Mutating an antibody against an AP2/ERF domain-containing protein

The target is an AP2/ERF domain-containing protein from Bacteroidota: MEKKGRPATKPPTLKEGFYLEVRSKGSSTGVKIRRDTKAEMEFAVRQYEKSKTVTYLGEVKAGRWVDGKNAGKKT

The starting antibody Fv, numbered sequentially along each chain: VH: EVQLVESGGGLVQPGGSLRLSCAASGYKVNIYRNHWVRQAPGKGLEWIGGILPPLGVPIFSPKFKGRFTISADTSKNTAYLQMNSLRAEDTAVYYCARRDLSEKKIYWGQGTLVTVSS VL: DIQMTQSPSSLSASVGDRVTITCRASSSSDDSTVHWYQQKPGKAPKLLIYSASNLQSGVPSRFSGSRSGTDFTLTISSLQPEDFATYYCQQEYFPQGSWTFGQGTKVEIK

Predicted structure:
Amino acid sequence: MEKKGRPATKPPTLKEGFYLEVRSKGSSTGVKIRRDTKAEMEFAVRQYEKSKTVTYLGEVKAGRWVDGKNAGKKT
Amino acid sequence: EVQLVESGGGLVQPGGSLRLSCAASGYKVNIYRNHWVRQAPGKGLEWIGGILPPLGVPIFSPKFKGRFTISADTSKNTAYLQMNSLRAEDTAVYYCARRDLSEKKIYWGQGTLVTVSS
Amino acid sequence: DIQMTQSPSSLSASVGDRVTITCRASSSSDDSTVHWYQQKPGKAPKLLIYSASNLQSGVPSRFSGSRSGTDFTLTISSLQPEDFATYYCQQEYFPQGSWTFGQGTKVEIK
Repeated sequence: MEKKGRPATKPPTLKEGFYLEVRSKGSSTGVKIRRDTKAEMEFAVRQYEKSKTVTYLGEVKAGRWVDGKNAGKKT
Repeated sequence: EVQLVESGGGLVQPGGSLRLSCAASGYKVNIYRNHWVRQAPGKGLEWIGGILPPLGVPIFSPKFKGRFTISADTSKNTAYLQMNSLRAEDTAVYYCARRDLSEKKIYWGQGTLVTVSS
Repeated sequence: DIQMTQSPSSLSASVGDRVTITCRASSSSDDSTVHWYQQKPGKAPKLLIYSASNLQSGVPSRFSGSRSGTDFTLTISSLQPEDFATYYCQQEYFPQGSWTFGQGTKVEIK
């Protein structure tokens, strides 16, 4: 849900949640997948790992990556 | 070079407890499932359970539910197997293995011996 | 999927022989895959074949794997002295993230 108010002077941050990158074999880039909870993301990992390469990007909280590949970075 | 090193094995009396550790080095894997596997002397490989840090709760083979627990500390790149109420039949070499979900590789440690005897 | 039936339990063979080992999964195969390992006494299992048919880096090309439905096969095209070992199949079941090992096949010198 987007915040109400004046346009921000800073770039918008990513929505809070858990992020996974899913990539087909041979592709240099992939699709980002977001889930609300750890349990839903674990289920997504199990589904995609069958045929895809997965990279756990991390959990986003308050505009920051808490864990995963992007841990410590700002969004 | 990726290395998995199990530790914490040794001699323990029946009814005792032991915590095994599996520490990884040279390892920049983003996402992995850690597995524990044991092998009693002269017997085959037996899967105990696994965990997908930091996301999942541990899963277990039906045989091992109750007495064993699995956990991980991602900050130390280490997984643990807590074994309680040990019995003679738990005597085995205990291996950790890691399934790298990004590169689809499986790494194995060299094992740690647990002997449960009076 | 909860069971892997591996056969034979043991076999005797001579250097140069073609050796075939099979594993059968008890359920539908598109949610799982099978890996093959070699193990020598006192050593950790060594991955030979992953995802049914892919040769692991550094493993000799005389090893190959194949799949037909729920049947998985490890083949050694010309047995060498260093191949006398125990071989295991291992199912990886993706919906649970679980593993199941076959009971093993001991390959002995004739």

All structures and binding outcomes here come from computed models of the interface, not from measurements.

The first round changed heavy-chain N to K at position 30, in CDR-H1, and predicted affinity was lower. The asparagine had rested against target T55 and Y56 and hydrogen-bonded to the Y56 backbone, while lysine made no lasting contact. A new salt bridge from heavy-chain R99 to target E49 evidently did not compensate, and the starting design remained the parent.

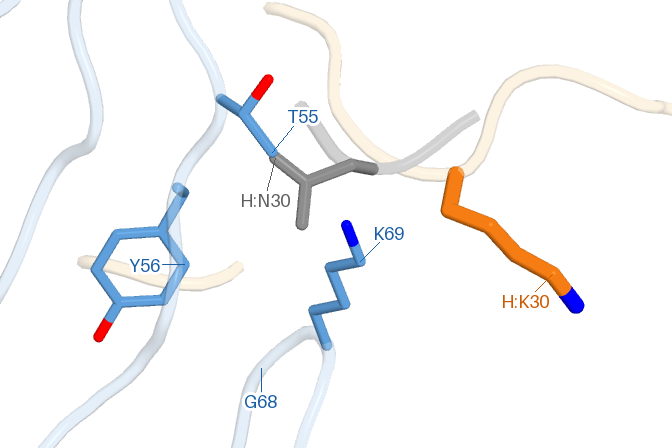
Heavy-chain N to K at position 30 near target T55, Y56, G68 and K69, with the old side chain gray, the new one orange and target residues blue. In every panel, a dashed line is a polar contact in that particular model; some don't hold up in repeat predictions, and the text doesn't count them.

Next came heavy-chain G to L at position 56, in CDR-H2, which was predicted to destabilize the complex severely. Glycine had only grazed target E42, and the mutant could not be placed reliably. The loop may need glycine's small size or backbone freedom, so it stayed.

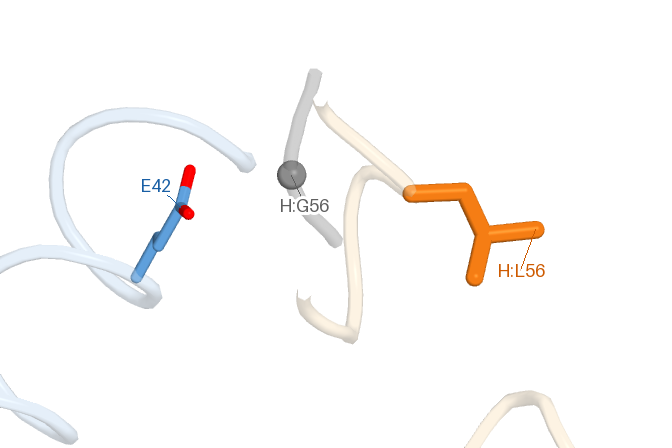
Heavy-chain G to L at position 56, overlaid on the parent's pose beside target E42.

With heavy-chain L to I at position 101, in CDR-H3, predicted affinity was higher. Leucine had leaned on target E49, and isoleucine reached target V54 as well. Branching nearer the backbone may have suited this parent's fit against that nonpolar strand residue. The salt bridge from heavy-chain R99 to target E49 also appeared, and this mutant became the parent.

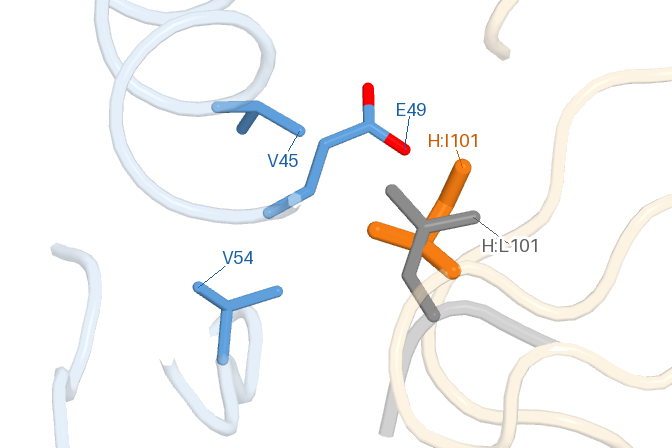
Heavy-chain L to I at position 101, with target V45, E49 and V54.

Light-chain P to L at position 95, in CDR-L3, gave much lower predicted affinity and was dropped. The proline's backbone had hydrogen-bonded to target R46. The mutant had no dependable binding pose, leaving no contacts to explain the loss.

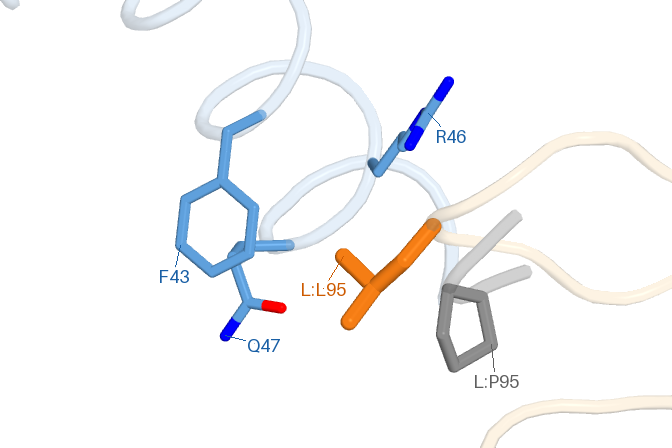
Light-chain P to L at position 95, overlaid on the parent's pose near target F43, R46 and Q47.

Round five combined heavy-chain P to S at position 54 with light-chain D to E at position 30 and G to E at position 97. The set was predicted to destabilize the complex greatly and was discarded. Heavy-chain P54 had touched target Y56 and made a backbone hydrogen bond to target K38, while the light-chain residues had brushed target K50 and R46, respectively. Glutamate might seem a natural partner for those positive charges, but no credible pose emerged and no single mutation could be blamed.

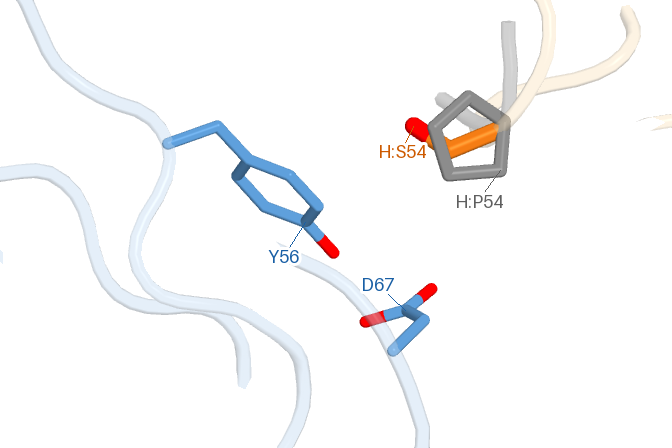
Heavy-chain P to S at position 54, overlaid on the parent's pose near target Y56 and D67.

Predicted affinity was lower after heavy-chain L to M at position 55, in CDR-H2. Leucine had nestled among target F18, K38, M41, E42 and Y56, and methionine kept all but F18. A flexible, unbranched chain may fit this patch less snugly than a branched one. Leucine was retained.

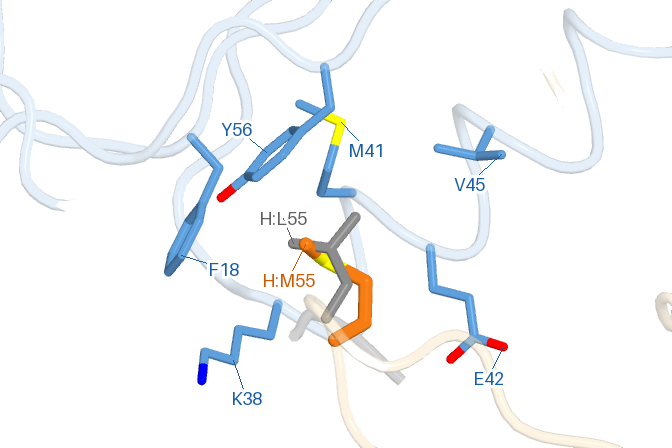
Heavy-chain L to M at position 55, among target F18, K38, M41, E42, V45 and Y56.

Three heavy-chain mutations followed: R to Y at position 33, L to I at position 55 and K to R at position 104. Predicted affinity was far lower, so the parent stood. Y33 lay against target R46 and E49, replacing a salt bridge to E49 with a hydrogen bond. I55 missed target F18, and heavy-chain I101 lost target V54. R104 hydrogen-bonded to the target's E49 backbone, where lysine had made only glancing contact. The lost charge pairing and nonpolar contacts may all have contributed.

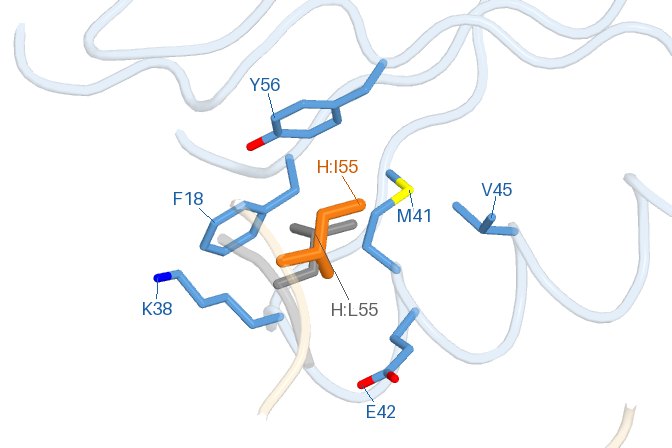
Heavy-chain L to I at position 55, surrounded by target F18, K38, M41, E42, V45 and Y56.

Heavy-chain P to V at position 54 was predicted to stabilize the complex. Valine still sat against target Y56, although the backbone hydrogen bond to target K38 disappeared. Meanwhile, heavy-chain I101 picked up target V45, and heavy-chain R33 no longer crowded the similarly charged target R46. The benefit may have come from a small resettling of the interface, and the mutation was carried forward.

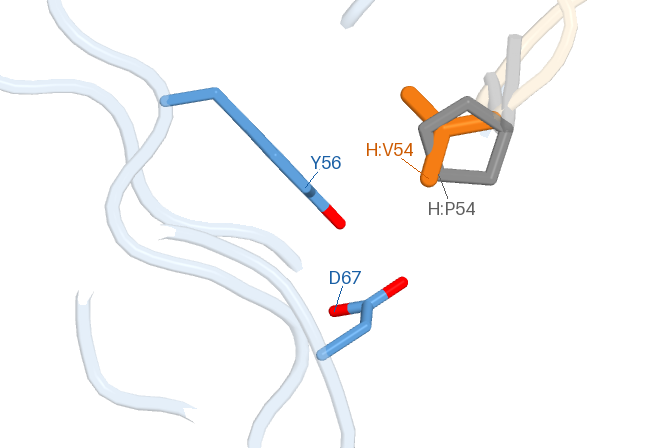
Heavy-chain P to V at position 54, with target Y56 and D67.

In round nine, heavy-chain N to S at position 30 made predicted affinity much lower. No trustworthy pose remained, and the asparagine was kept. Serine is polar too, but may be too short to reach the target's Y56 backbone. Together with the lysine result, this suggested a need for asparagine's particular length and amide group.

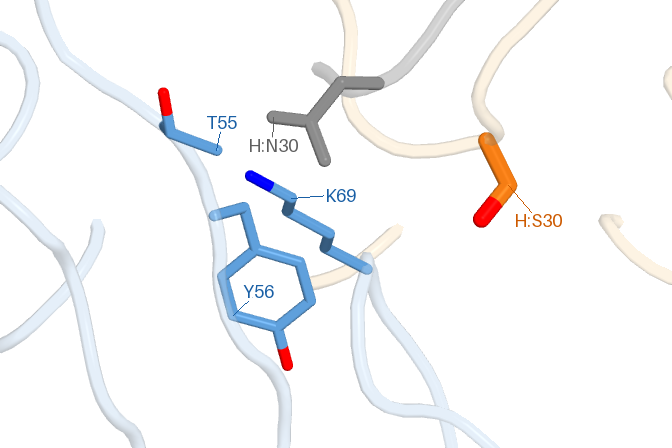
Heavy-chain N to S at position 30, overlaid on the parent's pose near target T55, Y56 and K69.

The next round made heavy-chain N to P at position 30, R to M at position 33 and K to L at position 104. Together they were predicted to destabilize the complex sharply, and were set aside. The original residues had supplied hydrogen bonds to the backbone of target Y56 and E49, plus a salt bridge to E49. Nonpolar side chains cannot make those bonds, which may explain why the mutant found no convincing pose.

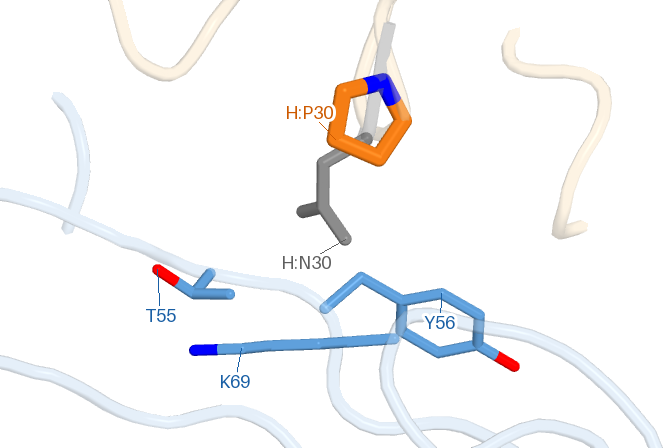
Heavy-chain N to P at position 30, overlaid on the parent's pose beside target T55, Y56 and K69.

Round eleven joined heavy-chain S to N at position 102 with light-chain P to L at position 95 and G to A at position 97. Predicted affinity was higher, and all three entered the parent. Heavy-chain N102 kept serine's hydrogen bond to the target's V54 backbone and added packing against T53 and V54. Light-chain L95 preserved the backbone hydrogen bond to target R46 and reached Q47, while light-chain A97 settled against R46.

Elsewhere, heavy-chain V57 gained target K38, and light-chain E92 was no longer near the like charge of target E49, though heavy-chain R33 again approached target R46. The credit could not be divided. Leucine at light-chain 95 had fared badly alone in an earlier parent, so its effect apparently depended on the surrounding sequence.

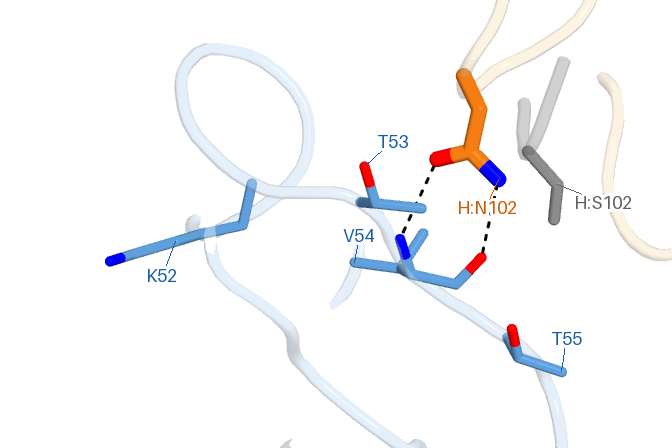
Heavy-chain S to N at position 102, alongside target K52, T53, V54 and T55.

Heavy-chain V to S at position 29 left predicted affinity about the same and was not adopted. Neither residue held a steady contact with the target. Neighboring heavy-chain N30 lost its packing on target T55 and Y56, hinting that its hydrogen bond was the more important contribution.

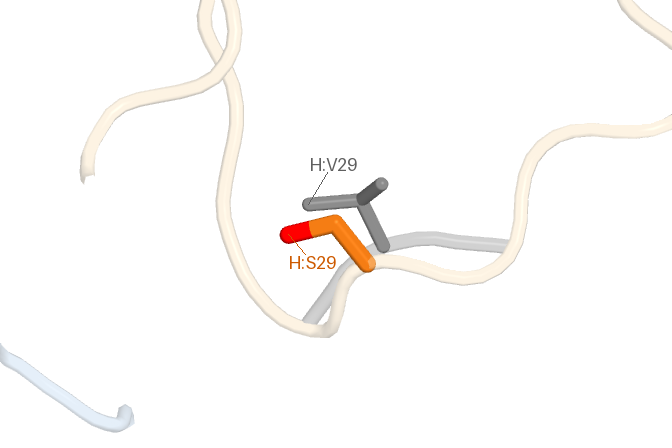
Heavy-chain V to S at position 29, with no target residue close enough to draw.

Heavy-chain P to M at position 53 and P to A at position 58 then came with light-chain D to S at position 30. The trio was predicted to stabilize the complex and became the parent. Neither CDR-H2 position engaged the target before or after, and the light-chain serine kept the backbone hydrogen bond to target K50. Heavy-chain I31 lost target V54, and heavy-chain R33 lost its salt bridge to target E49. These contacts did not explain the gain, though removing the prolines may have let the loop adjust.

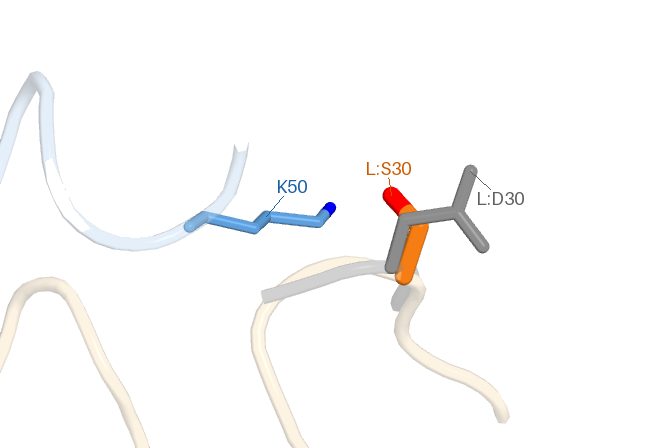
Light-chain D to S at position 30, beside target K50.

Predicted affinity barely moved with heavy-chain L to V at position 55, so leucine stayed. The shorter valine kept target Y56, gave up M41 and E42, and touched K38, while heavy-chain I31 regained target V54. The gains and losses may have roughly balanced.

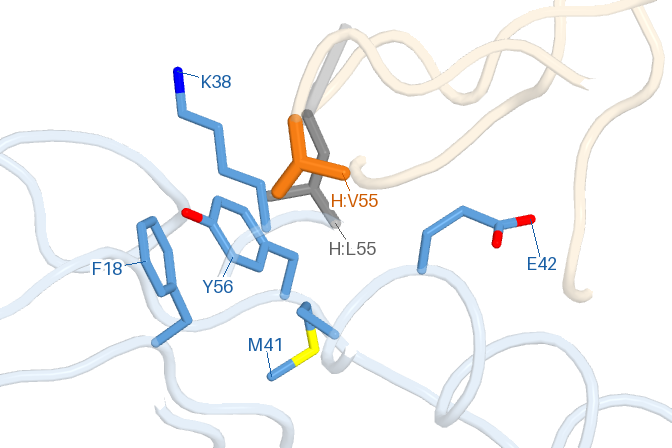
Heavy-chain L to V at position 55, with target F18, K38, M41, E42 and Y56.

Round fifteen made heavy-chain R to V at position 33, V to I at position 57 and N to W at position 102. Predicted affinity was drastically lower, and none was kept. In the parent, R33 now formed a salt bridge with target E42, V57 lay against target K38 and E42, and N102 bonded to the target's V54 backbone. The mutant had no reliable pose. Lost charge pairing and tryptophan's bulk were both plausible causes.

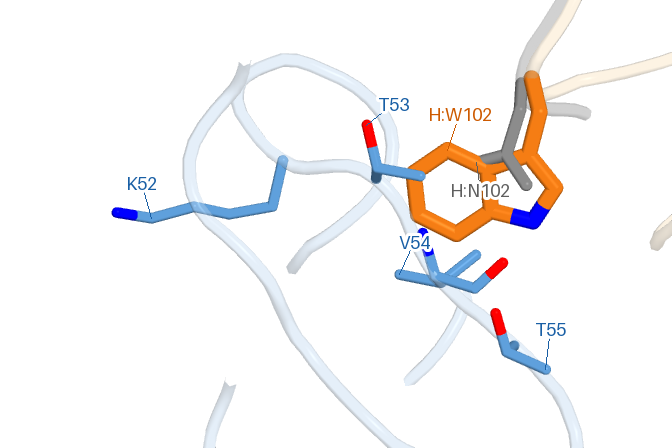
Heavy-chain N to W at position 102, overlaid on the parent's pose near target K52, T53, V54 and T55.

Reverting heavy-chain I to L at position 101 left predicted affinity essentially unchanged, and the parent stood. Leucine kept target E49 but lost V45, while heavy-chain I31 picked up target V54. Isoleucine's earlier advantage therefore seemed specific to that earlier parent.

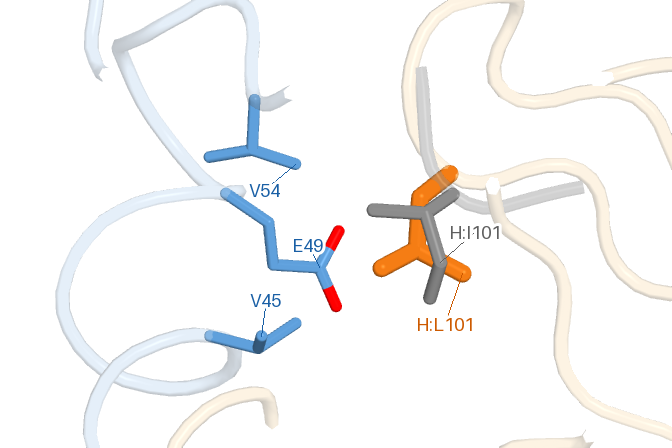
Heavy-chain L replacing I at position 101, near target V45, E49 and V54.

The best design came from round thirteen, with far higher predicted affinity than the start and a confidently modelled interface. It carried heavy-chain M53, V54, A58, I101 and N102, and light-chain S30, L95 and A97: VH: EVQLVESGGGLVQPGGSLRLSCAASGYKVNIYRNHWVRQAPGKGLEWIGGILMVLGVAIFSPKFKGRFTISADTSKNTAYLQMNSLRAEDTAVYYCARRDINEKKIYWGQGTLVTVSS VL: DIQMTQSPSSLSASVGDRVTITCRASSSSSDSTVHWYQQKPGKAPKLLIYSASNLQSGVPSRFSGSRSGTDFTLTISSLQPEDFATYYCQQEYFLQASWTFGQGTKVEIK

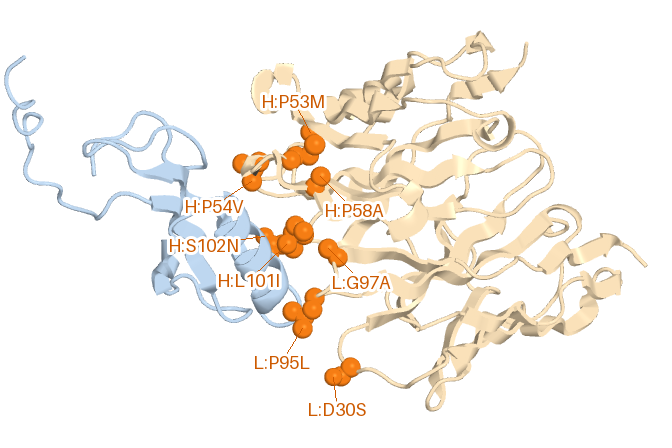
The final complex, with the target pale blue, the antibody pale orange and side chains that differ from the start as orange spheres.

For this target, the predictions favor asparagines at heavy-chain 30 and 102, hydrogen-bonding to the strand backbone at target Y56 and V54. They favor branched nonpolar side chains at heavy-chain 31, 52, 54, 55, 57 and 101, covering target Y56 and the helix face from K38 to E49. Positive charges at heavy-chain 33, 99 and 104 pair with target E42 and E49. Light-chain F94, L95 and A97 supply nonpolar packing around target R46 to K50, although L95 was favored only in combination.

The predictions argue against lysine or serine at heavy-chain 30, methionine at 55 and leucine in place of glycine at 56. Replacing heavy-chain R33 also looks risky, since every set that did so had much lower predicted affinity, though that change was never tested alone.